# Recognition of a DUF2441 protein by a helical minibinder

A lone tryptophan sits in the binding site of the target, a DUF2441 domain-containing protein from Levilactobacillus, among helices and loops that mix hydrophobic and charged side chains. Its designed partner is a 73-residue minibinder.

Target sequence: MATFYHLVTRHRLQVGQVLDFSTGQLNRQATFFFSVPANVNLRDILNQPQAVTFPATDRGRHAVREVVLERVRVQSFPTLPSRLSCLYAATTIQRALAWRTLFENEGRHVLQLVKVTATGPVFYGDAANLPTTCAEPIKVKTLAAQDYWRYPAKDRLLSEVLVGGRVTVSEVVKVF

Starting binder: MEESLEELFRRLFKKYQGLESEEDERKFKSLLRIFEKIEEESGLPSEEIFEAVKEIFEKFGGNIADFFRDFFL

This is the structural model for those sequences.
Amino acid sequence: MATFYHLVTRHRLQVGQVLDFSTGQLNRQATFFFSVPANVNLRDILNQPQAVTFPATDRGRHAVREVVLERVRVQSFPTLPSRLSCLYAATTIQRALAWRTLFENEGRHVLQLVKVTATGPVFYGDAANLPTTCAEPIKVKTLAAQDYWRYPAKDRLLSEVLVGGRVTVSEVVKVF
Amino acid sequence: MEESLEELFRRLFKKYQGLESEEDERKFKSLLRIFEKIEEESGLPSEEIFEAVKEIFEKFGGNIADFFRDFFL
């Protein structure tokens, strides 16, 4: 139905491959941040012990942000796709290439740029409205998370598209 | 007269972080180089890159490193 562009960083994808988030399957960011087995479901992620206490590292600070975002989503925006159970994408190749430069600068090697077809829920997230990972009270992060979910991004570079449900790779656009 | 990416970045870096030491200058040049690579490699219109830079400085002020941490781990 809709098409988007995704950066592949871990394992190469093939045309026709399906990434299915419709049942609450966690994405790799979620399993990394929460240090949970791949079979942990989105509905149970906030009940994990790791969702309460995180180390004071970059990973731990990101995990706190993602816990706050998911709590607000569940409480107030439950029909929107979860950041923990989706594919991240851009709307154009040019924006995906710009994000690749940013990923590479942070030491994340991008293997492929792929085109995907999405039939499930989609949310245009505004990366500029993400709660910071800095040391701030949880109440402050919660207010920022409410704004993130309440105010979808306009289509621009700092937009991140959350593609939920069943996602199919339609093309490998570029290999790096 | 059209402002270059370097001129924009220098103006914003000076406004929000200050540009007084050699360390500031190294940080400025390092961060500027990232966005110059985006301009070179992505094919995005320069106006869109300029707007993103302005938004990042407005959100993070003088702590642009928090942008990279917040978005890319």
């Amino acid at each position: 139905m809709a098409t988007f562009y995704h950066l592949v960083t871990r394992h190469r994808l093939q045309v026709g491959q399906v990434l299915d988030f419709s049942t609450g399957q966690l994405n790799r960011q979620a399993t990394f941040f929460f240090s949970v087995p791949a079979n942990v479901n989105l509905r149970d992620i906030l009940n994990q012990p790791q969702a309460v206490t995180f180390p004071a590292t970059d990973r731990g600070r990101h995990a706190v942000r993602e816990v706050v975002l998911e709590r607000v989503r569940v409480q107030s925006f439950p029909t929107l796709p979860s950041r923990l159970s989706c594919l991240y994408a851009a709307t154009t190749i040019q924006r995906a290439l710009a994000w690749r430069t940013l990923f590479e600068n942070e030491g994340r090697h991008v293997l492929q740029l792929v085109k995907v077809t999405a039939t499930g829920p989609v949310f245009y997230g505004d990366a500029a409205n993400l709660p910071t990972t800095c040391a701030e009270p949880i109440k402050v992060k919660t207010l920022a998370a409410q704004d993130y979910w309440r105010y979808p991004a306009k289509d621009r570079l700092l937009s991140e598209v959350l593609v939920g449900g069943r996602v199919t790779v339609s093309e490998v656009v570029k290999v790096f | 007269m059209e402002e270059s990416l370097e001129e924009l970045f220098r103006r914003l870096f000076k406004k929000y972080q200050g540009l007084e030491s050699e360390e500031d200058e190294r940080k400025f040049k390092s961060l500027l180089r990232i966005f110059e690579k985006i301009e070179e490699e992505s094919g995005l219109p320069s106006e869109e890159i300029f707007e993103a830079v302005k938004e990042i400085f407005e959100k993070f002020g003088g702590n642009i490193a928090d942008f990279f941490r917040d978005f890319f781990l």

Every structure here, and every judgment that binding rises, falls or holds, is computed rather than measured. Each candidate is built on the current lead, initially the starting binder.

## 1. D66R + F68Y + F72L

Binder Asp66 grazes target Cys134, while Phe68 and Phe72 rest on target Leu102 and Glu106. Against the target, these substitutions make for a far worse predicted binder. Tyr68 holds no steady contact, Leu72 only brushes its partners, and Arg66 skims target Thr132. Loss of phenyl packing is a likely cause.

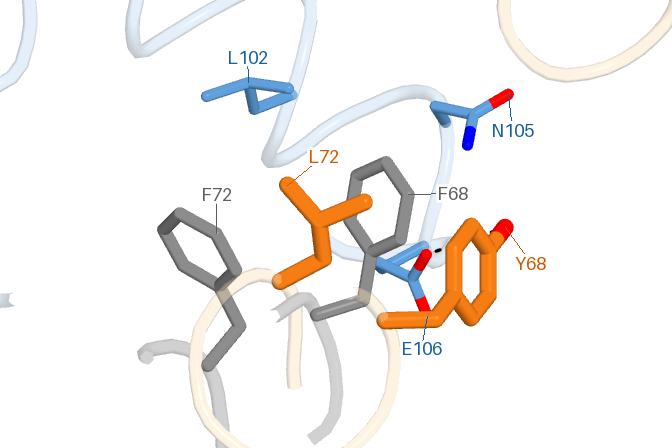
F72L and F68Y near target Leu102, Asn105 and Glu106, with old side chains gray, new ones orange and target residues blue. Only one of the repeated predictions is pictured each time, with dashes for its possible hydrogen bonds; only those that persist from model to model count as bonds in the text.

## 2. I38E + R69F

Binder Ile38, in helix 2, lies against target Ala98, Thr101 and Leu102; Arg69, in helix 4, pairs with target Asp58. Computationally, this candidate binds very unfavorably compared with the current lead. No reliable pose emerges, plausibly because a carboxylate meets a nonpolar patch while a salt bridge disappears.

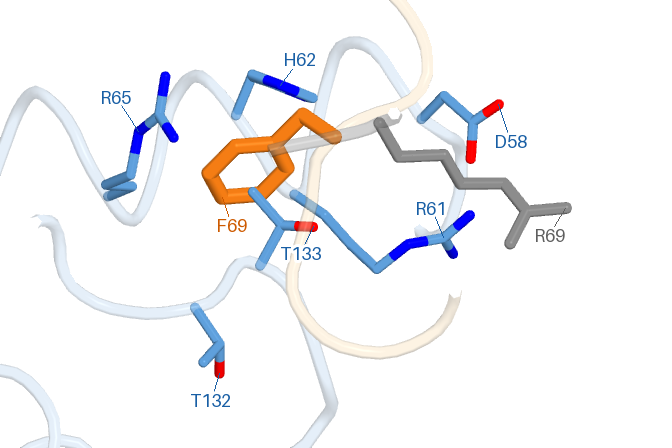
R69F overlaid on the earlier pose, near target Asp58, His62 and Arg65.

## 3. E48Q + E55A

In binder helix 3, Glu48 and Glu55 form salt bridges with target Arg95 and Arg156, respectively. With both replaced, predicted binding comes out much weaker. Gln48 keeps only a hydrogen bond to Arg95, and Ala55 loses steady contact. Removing both charges probably loosens the hold on this basic region.

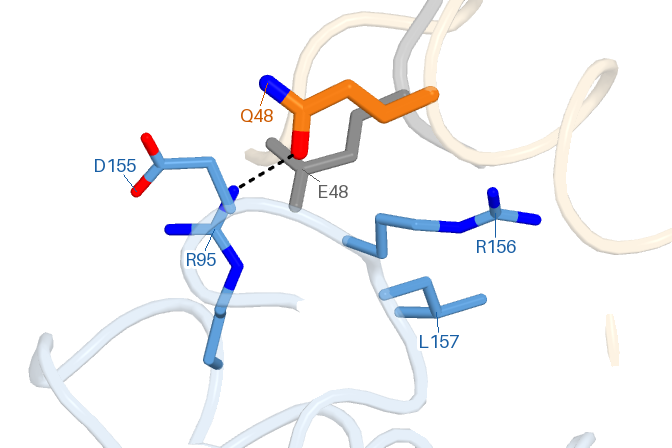
E48Q beside target Arg95, Arg156 and Leu157.

## 4. I38F + G43V + E55D

Binder Ile38 covers the target's Ala98 patch, loop residue Gly43 grazes target Gln94, and Glu55 reaches target Arg156. With these substitutions, the target is expected to find the binder a far looser partner. The complex cannot be modelled confidently. Phenylalanine may crowd the patch, and valine may strain the loop.

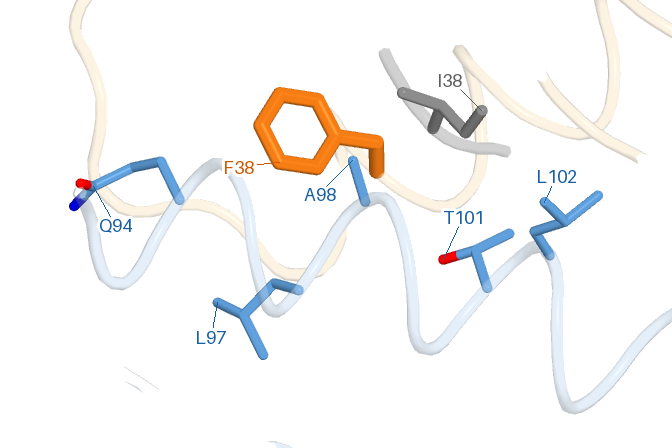
I38F facing target Ala98, Thr101 and Leu102.

## 5. K37R + F68R + L73V

Binder Lys37 brushes target Thr101, Phe68 meets target Leu102 and Glu106, and terminal Leu73 skims target Phe33 and His62, among others. The substitutions make for an essentially unchanged binder in the prediction, and are not kept. In a shifted pose, Arg37 leans on Thr101, Arg68 bridges target Asp58 and Glu106, and Val73 makes only glancing contacts. New ion pairs may offset lost hydrophobic packing.

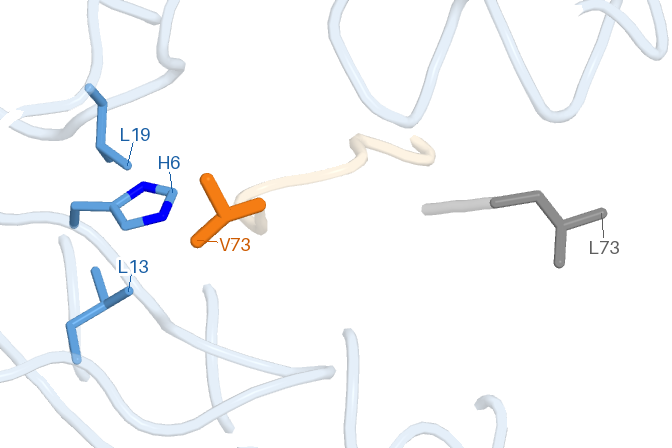
L73V near target His6, Leu13 and Leu19, with the old binder overlaid on the new pose.

## 6. E41K + E48R + D70Q

Binder Glu41 hydrogen-bonds to target Thr101, Glu48 pairs with target Arg95, and Asp70 bonds to target His62, Arg65 and Thr133. Computed binding compares very unfavorably with the current lead's. No dependable pose remains; repulsion from Arg95 and a disturbed hydrogen-bond network could both contribute.

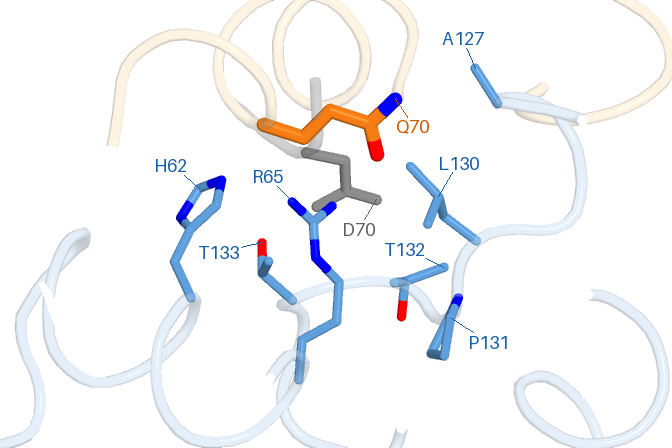
D70Q overlaid on the earlier pose, near target His62, Arg65 and Thr133.

## 7. G43Y + F71I

Binder Gly43 lightly touches target Gln94, and Phe71 sits against target Trp99 and Ala127. With this pair, modelled binding comes out far weaker. The binder's placement becomes uncertain. Isoleucine may fill the ring's space poorly, or the loop may need glycine's flexibility.

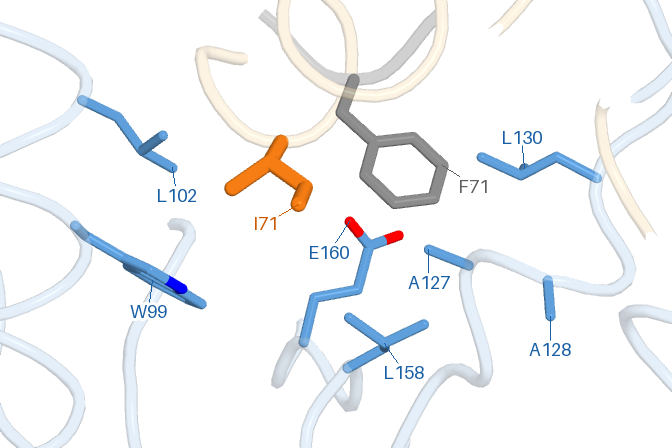
F71I among target Trp99, Leu102, Ala127 and Leu130.

## 8. E48Q + D70Y

Binder Glu48 engages target Arg95 and Leu157, while Asp70 bonds to both backbone and side chain of target Thr133. The target is predicted to find this candidate a much looser partner. No trustworthy pose results, and a bulky tyrosine seems unlikely to reproduce aspartate's compact hydrogen bonding.

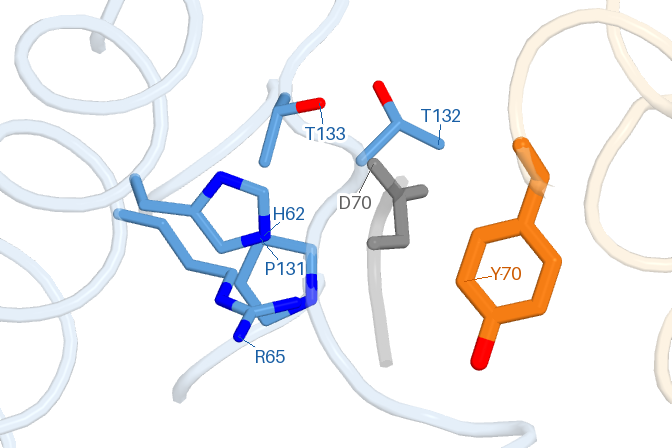
D70Y overlaid on the earlier pose, beside target His62, Arg65 and Thr133.

## 9. I38E + F68N

Binder Ile38 and Phe68 approach target Leu102 from different helices. Replacing them makes for a far worse binder by computation. The model settles on no clear arrangement, perhaps because two polar groups now confront a leucine that cannot replace their bonds to water.

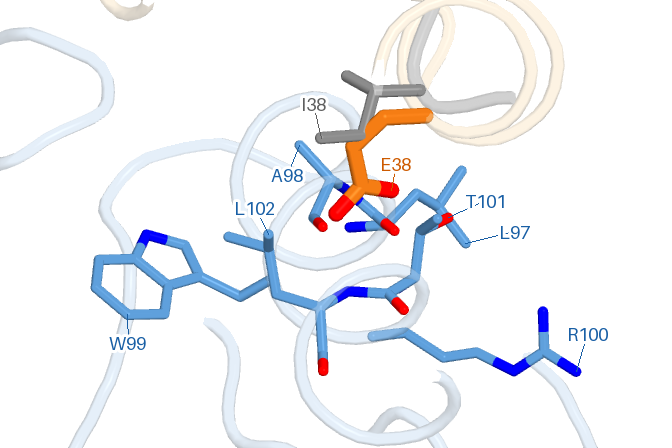
I38E overlaid on the earlier pose, against target Ala98, Thr101 and Leu102.

## 10. L44Y + L73A

Binder loop residue Leu44 nestles among target Gln94, Arg95 and Leu157; Leu73 makes only light contact. Computationally, the candidate binds much less favorably than the current lead. Its pose is unresolved. Tyrosine may be too large for the niche, though the trimmed terminus could also matter.

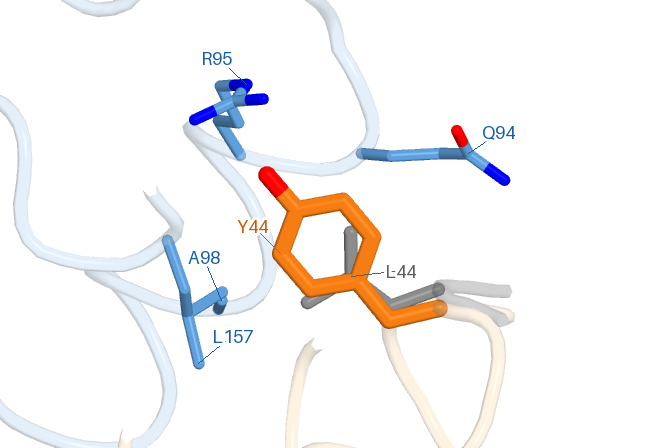
L44Y among target Gln94, Arg95, Ala98 and Leu157.

## 11. E48I + F68L

Binder Glu48 holds target Arg95 and the Leu157 backbone, and Phe68 covers target Leu102. With these substitutions, predicted binding comes out far weaker. Ile48 merely grazes Arg95, Leu68 has no steady partner, and binder Glu55 approaches the like-charged target Asp126. Losing glutamate's polar anchor probably unsettles helix 3.

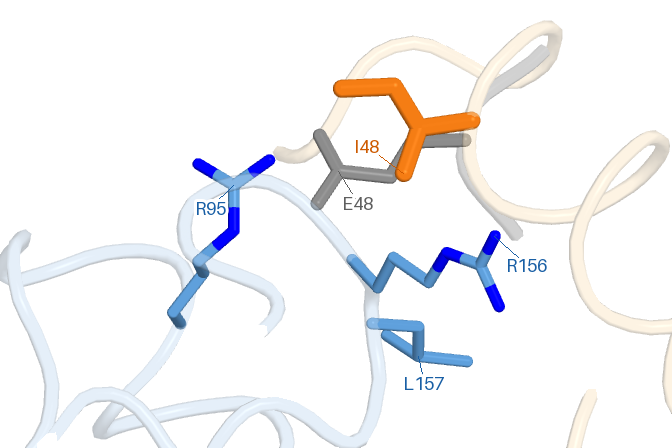
E48I beside target Arg95, Arg156 and Leu157.

## 12. K59A + F68L + L73V

Binder Lys59 bonds to the backbone of target Ala128, Phe68 meets target Leu102 and Glu106, and Leu73 is loosely engaged. The target is expected to find this candidate a looser partner. The pose shifts: Leu68 retains both partners and adds target Trp99, but Ala59 only brushes Ala128, Val73 disengages, and binder Asp70 loses its bonds to target Thr133. The missing hydrogen bonds may outweigh the packing.

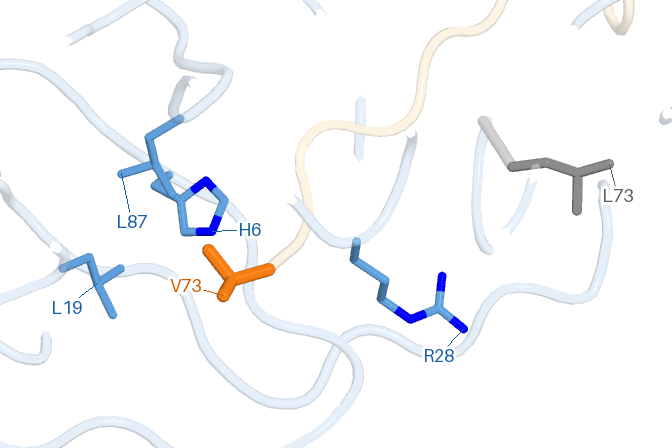
L73V near target His6, Leu19 and Arg28, with the old binder overlaid on the new pose.

## 13. G43K + E48M + D66V

Binder Gly43 and Asp66 skim target Gln94 and Cys134, while Glu48 pairs with target Arg95. The three substitutions make for a far worse modelled binder. Lys43 finds no partner, Val66 rests on Cys134, and Met48 lies along target Arg95, Arg156 and Leu157. Binder Leu44 and Glu55 lose packing, suggesting that nonpolar contact replaces the salt bridge poorly.

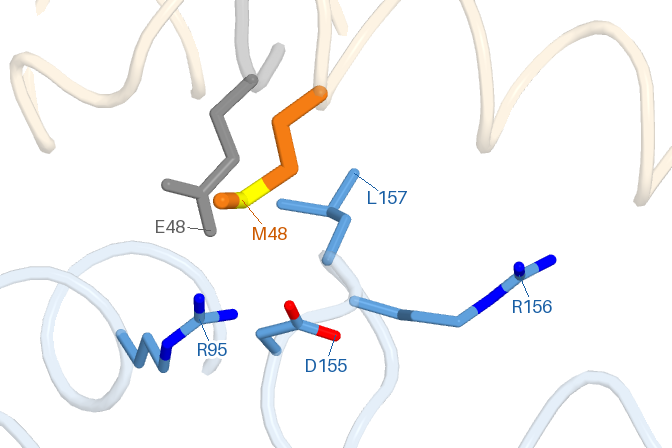
E48M alongside target Arg95, Arg156 and Leu157.

## 14. S42Y + K59H + F68N

Binder Ser42 fits against target Leu97 and Ala98, Lys59 reaches target Ala128, and Phe68 meets target Leu102. In the calculation, this candidate binds very unfavorably relative to the current lead. Without a credible pose, contacts cannot explain the loss, although crowding at position 42 is plausible.

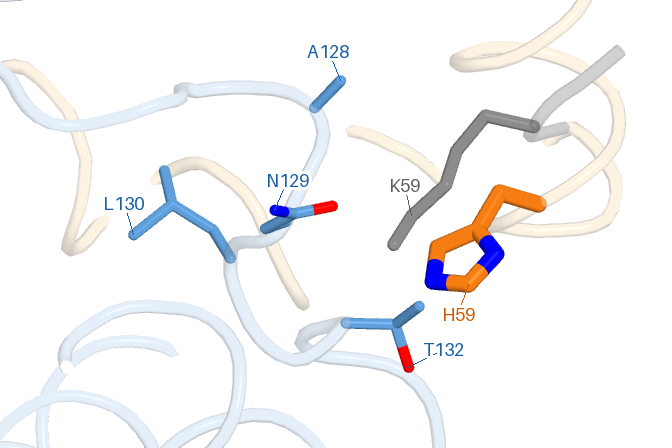
K59H overlaid on the earlier pose, near target Ala128, Asn129 and Leu130.

## 15. L44R + E55S + F72Q

Binder Leu44 adjoins target Arg95, Glu55 pairs with target Arg156, and Phe72 covers target Leu102 and Phe103. With all three replaced, computed binding comes out much weaker. No convincing complex forms. Added positive charge near target arginines and the loss of an aromatic contact are likely liabilities.

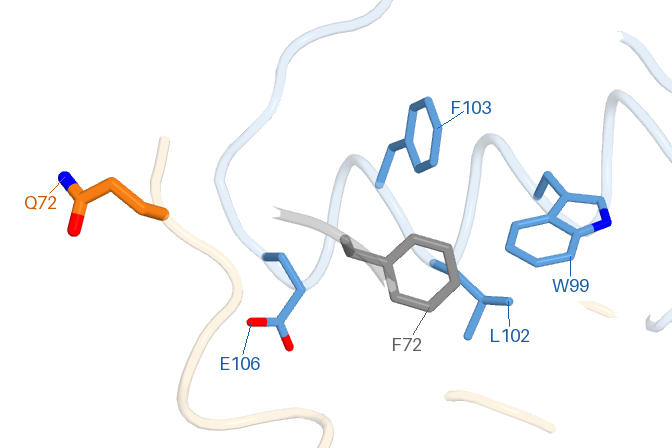
F72Q overlaid on the earlier pose, near target Trp99, Leu102, Phe103 and Glu106.

## 16. I38V + E55Q

Binder Ile38 contacts target Ala98, Thr101 and Leu102; Glu55 contacts target Arg156 and Leu158. The target is predicted to find this candidate a tighter partner, and it becomes the current lead.

Val38 keeps all three contacts, and binder Phe35 now reaches Leu102. Gln55 lies against target Ala128 and Leu158, while binder Glu51 takes over the salt bridge to Arg156. Some packing is lost, including that of binder Phe71 on target Trp99. The smaller valine may let helix 2 settle closer, but neither substitution can be credited alone.

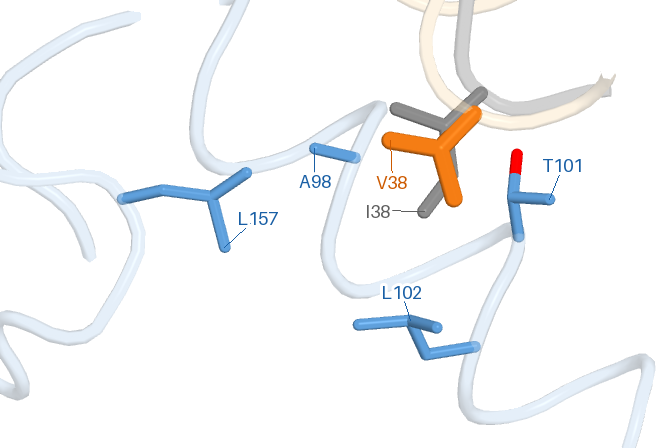
I38V against target Ala98, Thr101 and Leu102.

## 17. E41H + E48Y

In the new lead, Glu41 bonds to target Thr101, and Glu48 to target Arg95 and the Leu157 backbone. These substitutions make for a far worse predicted binder and are dropped. The pose is indeterminate; the rings probably cannot reproduce the carboxylates' polar contacts.

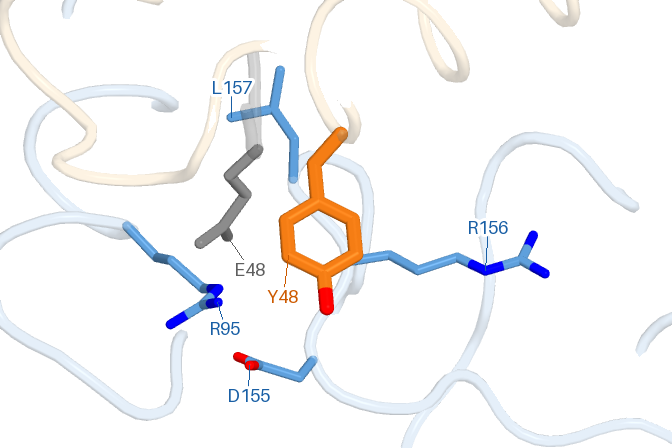
E48Y near target Arg95, Arg156 and Leu157.

## 18. E58R + D66Q + L73F

In the current lead, Glu58 has no steady target contact, Asp66 rests on target Cys134, and Leu73 on target Asp58 and His62. Computationally, this candidate binds favorably by comparison, and its substitutions are kept.

Phe73 settles among target Phe32, Phe33, Asp58, Arg59 and His62, and its backbone bonds to target Arg108. Gln66 adds a hydrogen bond to target Thr133. Arg58 remains unengaged, and binder Glu51 loses its salt bridge. Broader aromatic packing and the added bonds plausibly explain the gain, though their shares are unknown.

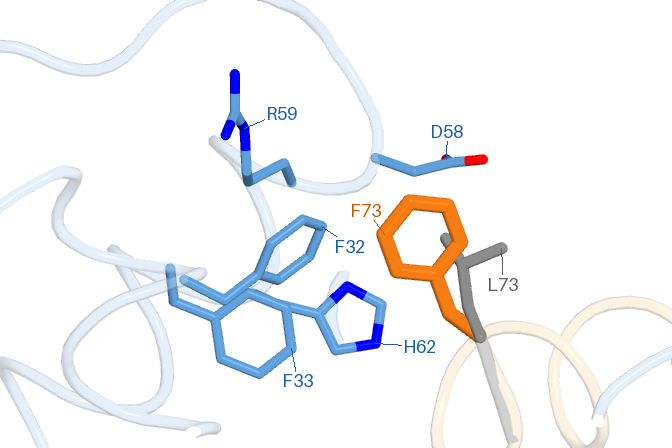
L73F among target Phe32, Phe33, Asp58, Arg59 and His62.

## What the target asks of a binder

The best design overall carries I38V + E55Q + E58R + D66Q + L73F. Its interface is confidently modelled, and it is predicted to bind better than the starting binder.

Final sequence: MEESLEELFRRLFKKYQGLESEEDERKFKSLLRIFEKVEEESGLPSEEIFEAVKQIFRKFGGNIAQFFRDFFF

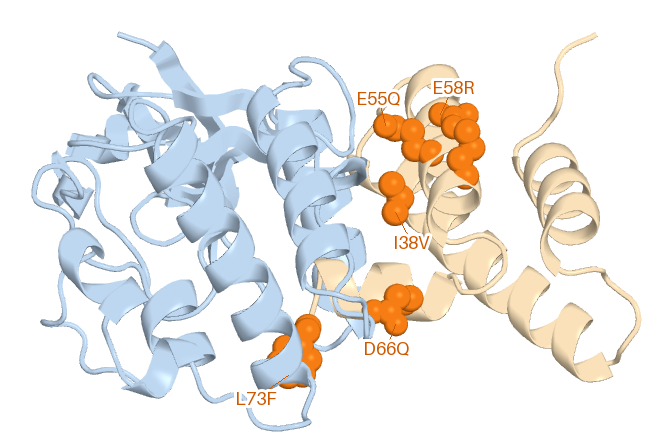
The final complex, with the target pale blue, the binder pale orange and substituted side chains as orange spheres.

The predictions favor a hydrophobic center around target Trp99 and Leu102, met by a compact branched residue at binder position 38 and phenylalanines at 68, 71 and 72. Arginine at 68 is tolerated in one combination. At the margins, they favor binder Leu44 against target Leu157, Phe73 beside target Phe32 and Phe33, and glutamines at 55 and 66.

The favored polar anchors are binder Glu48 for target Arg95, Lys59 for the backbone of target Ala128, and Asp70 for target His62, Arg65 and Thr133. Every candidate replacing Glu48 fares far worse, although no substitution is tested alone. With that caveat, the predictions argue against charge or bulk at binder position 38, larger residues at 42 to 44, and trading these polar anchors for nonpolar contact.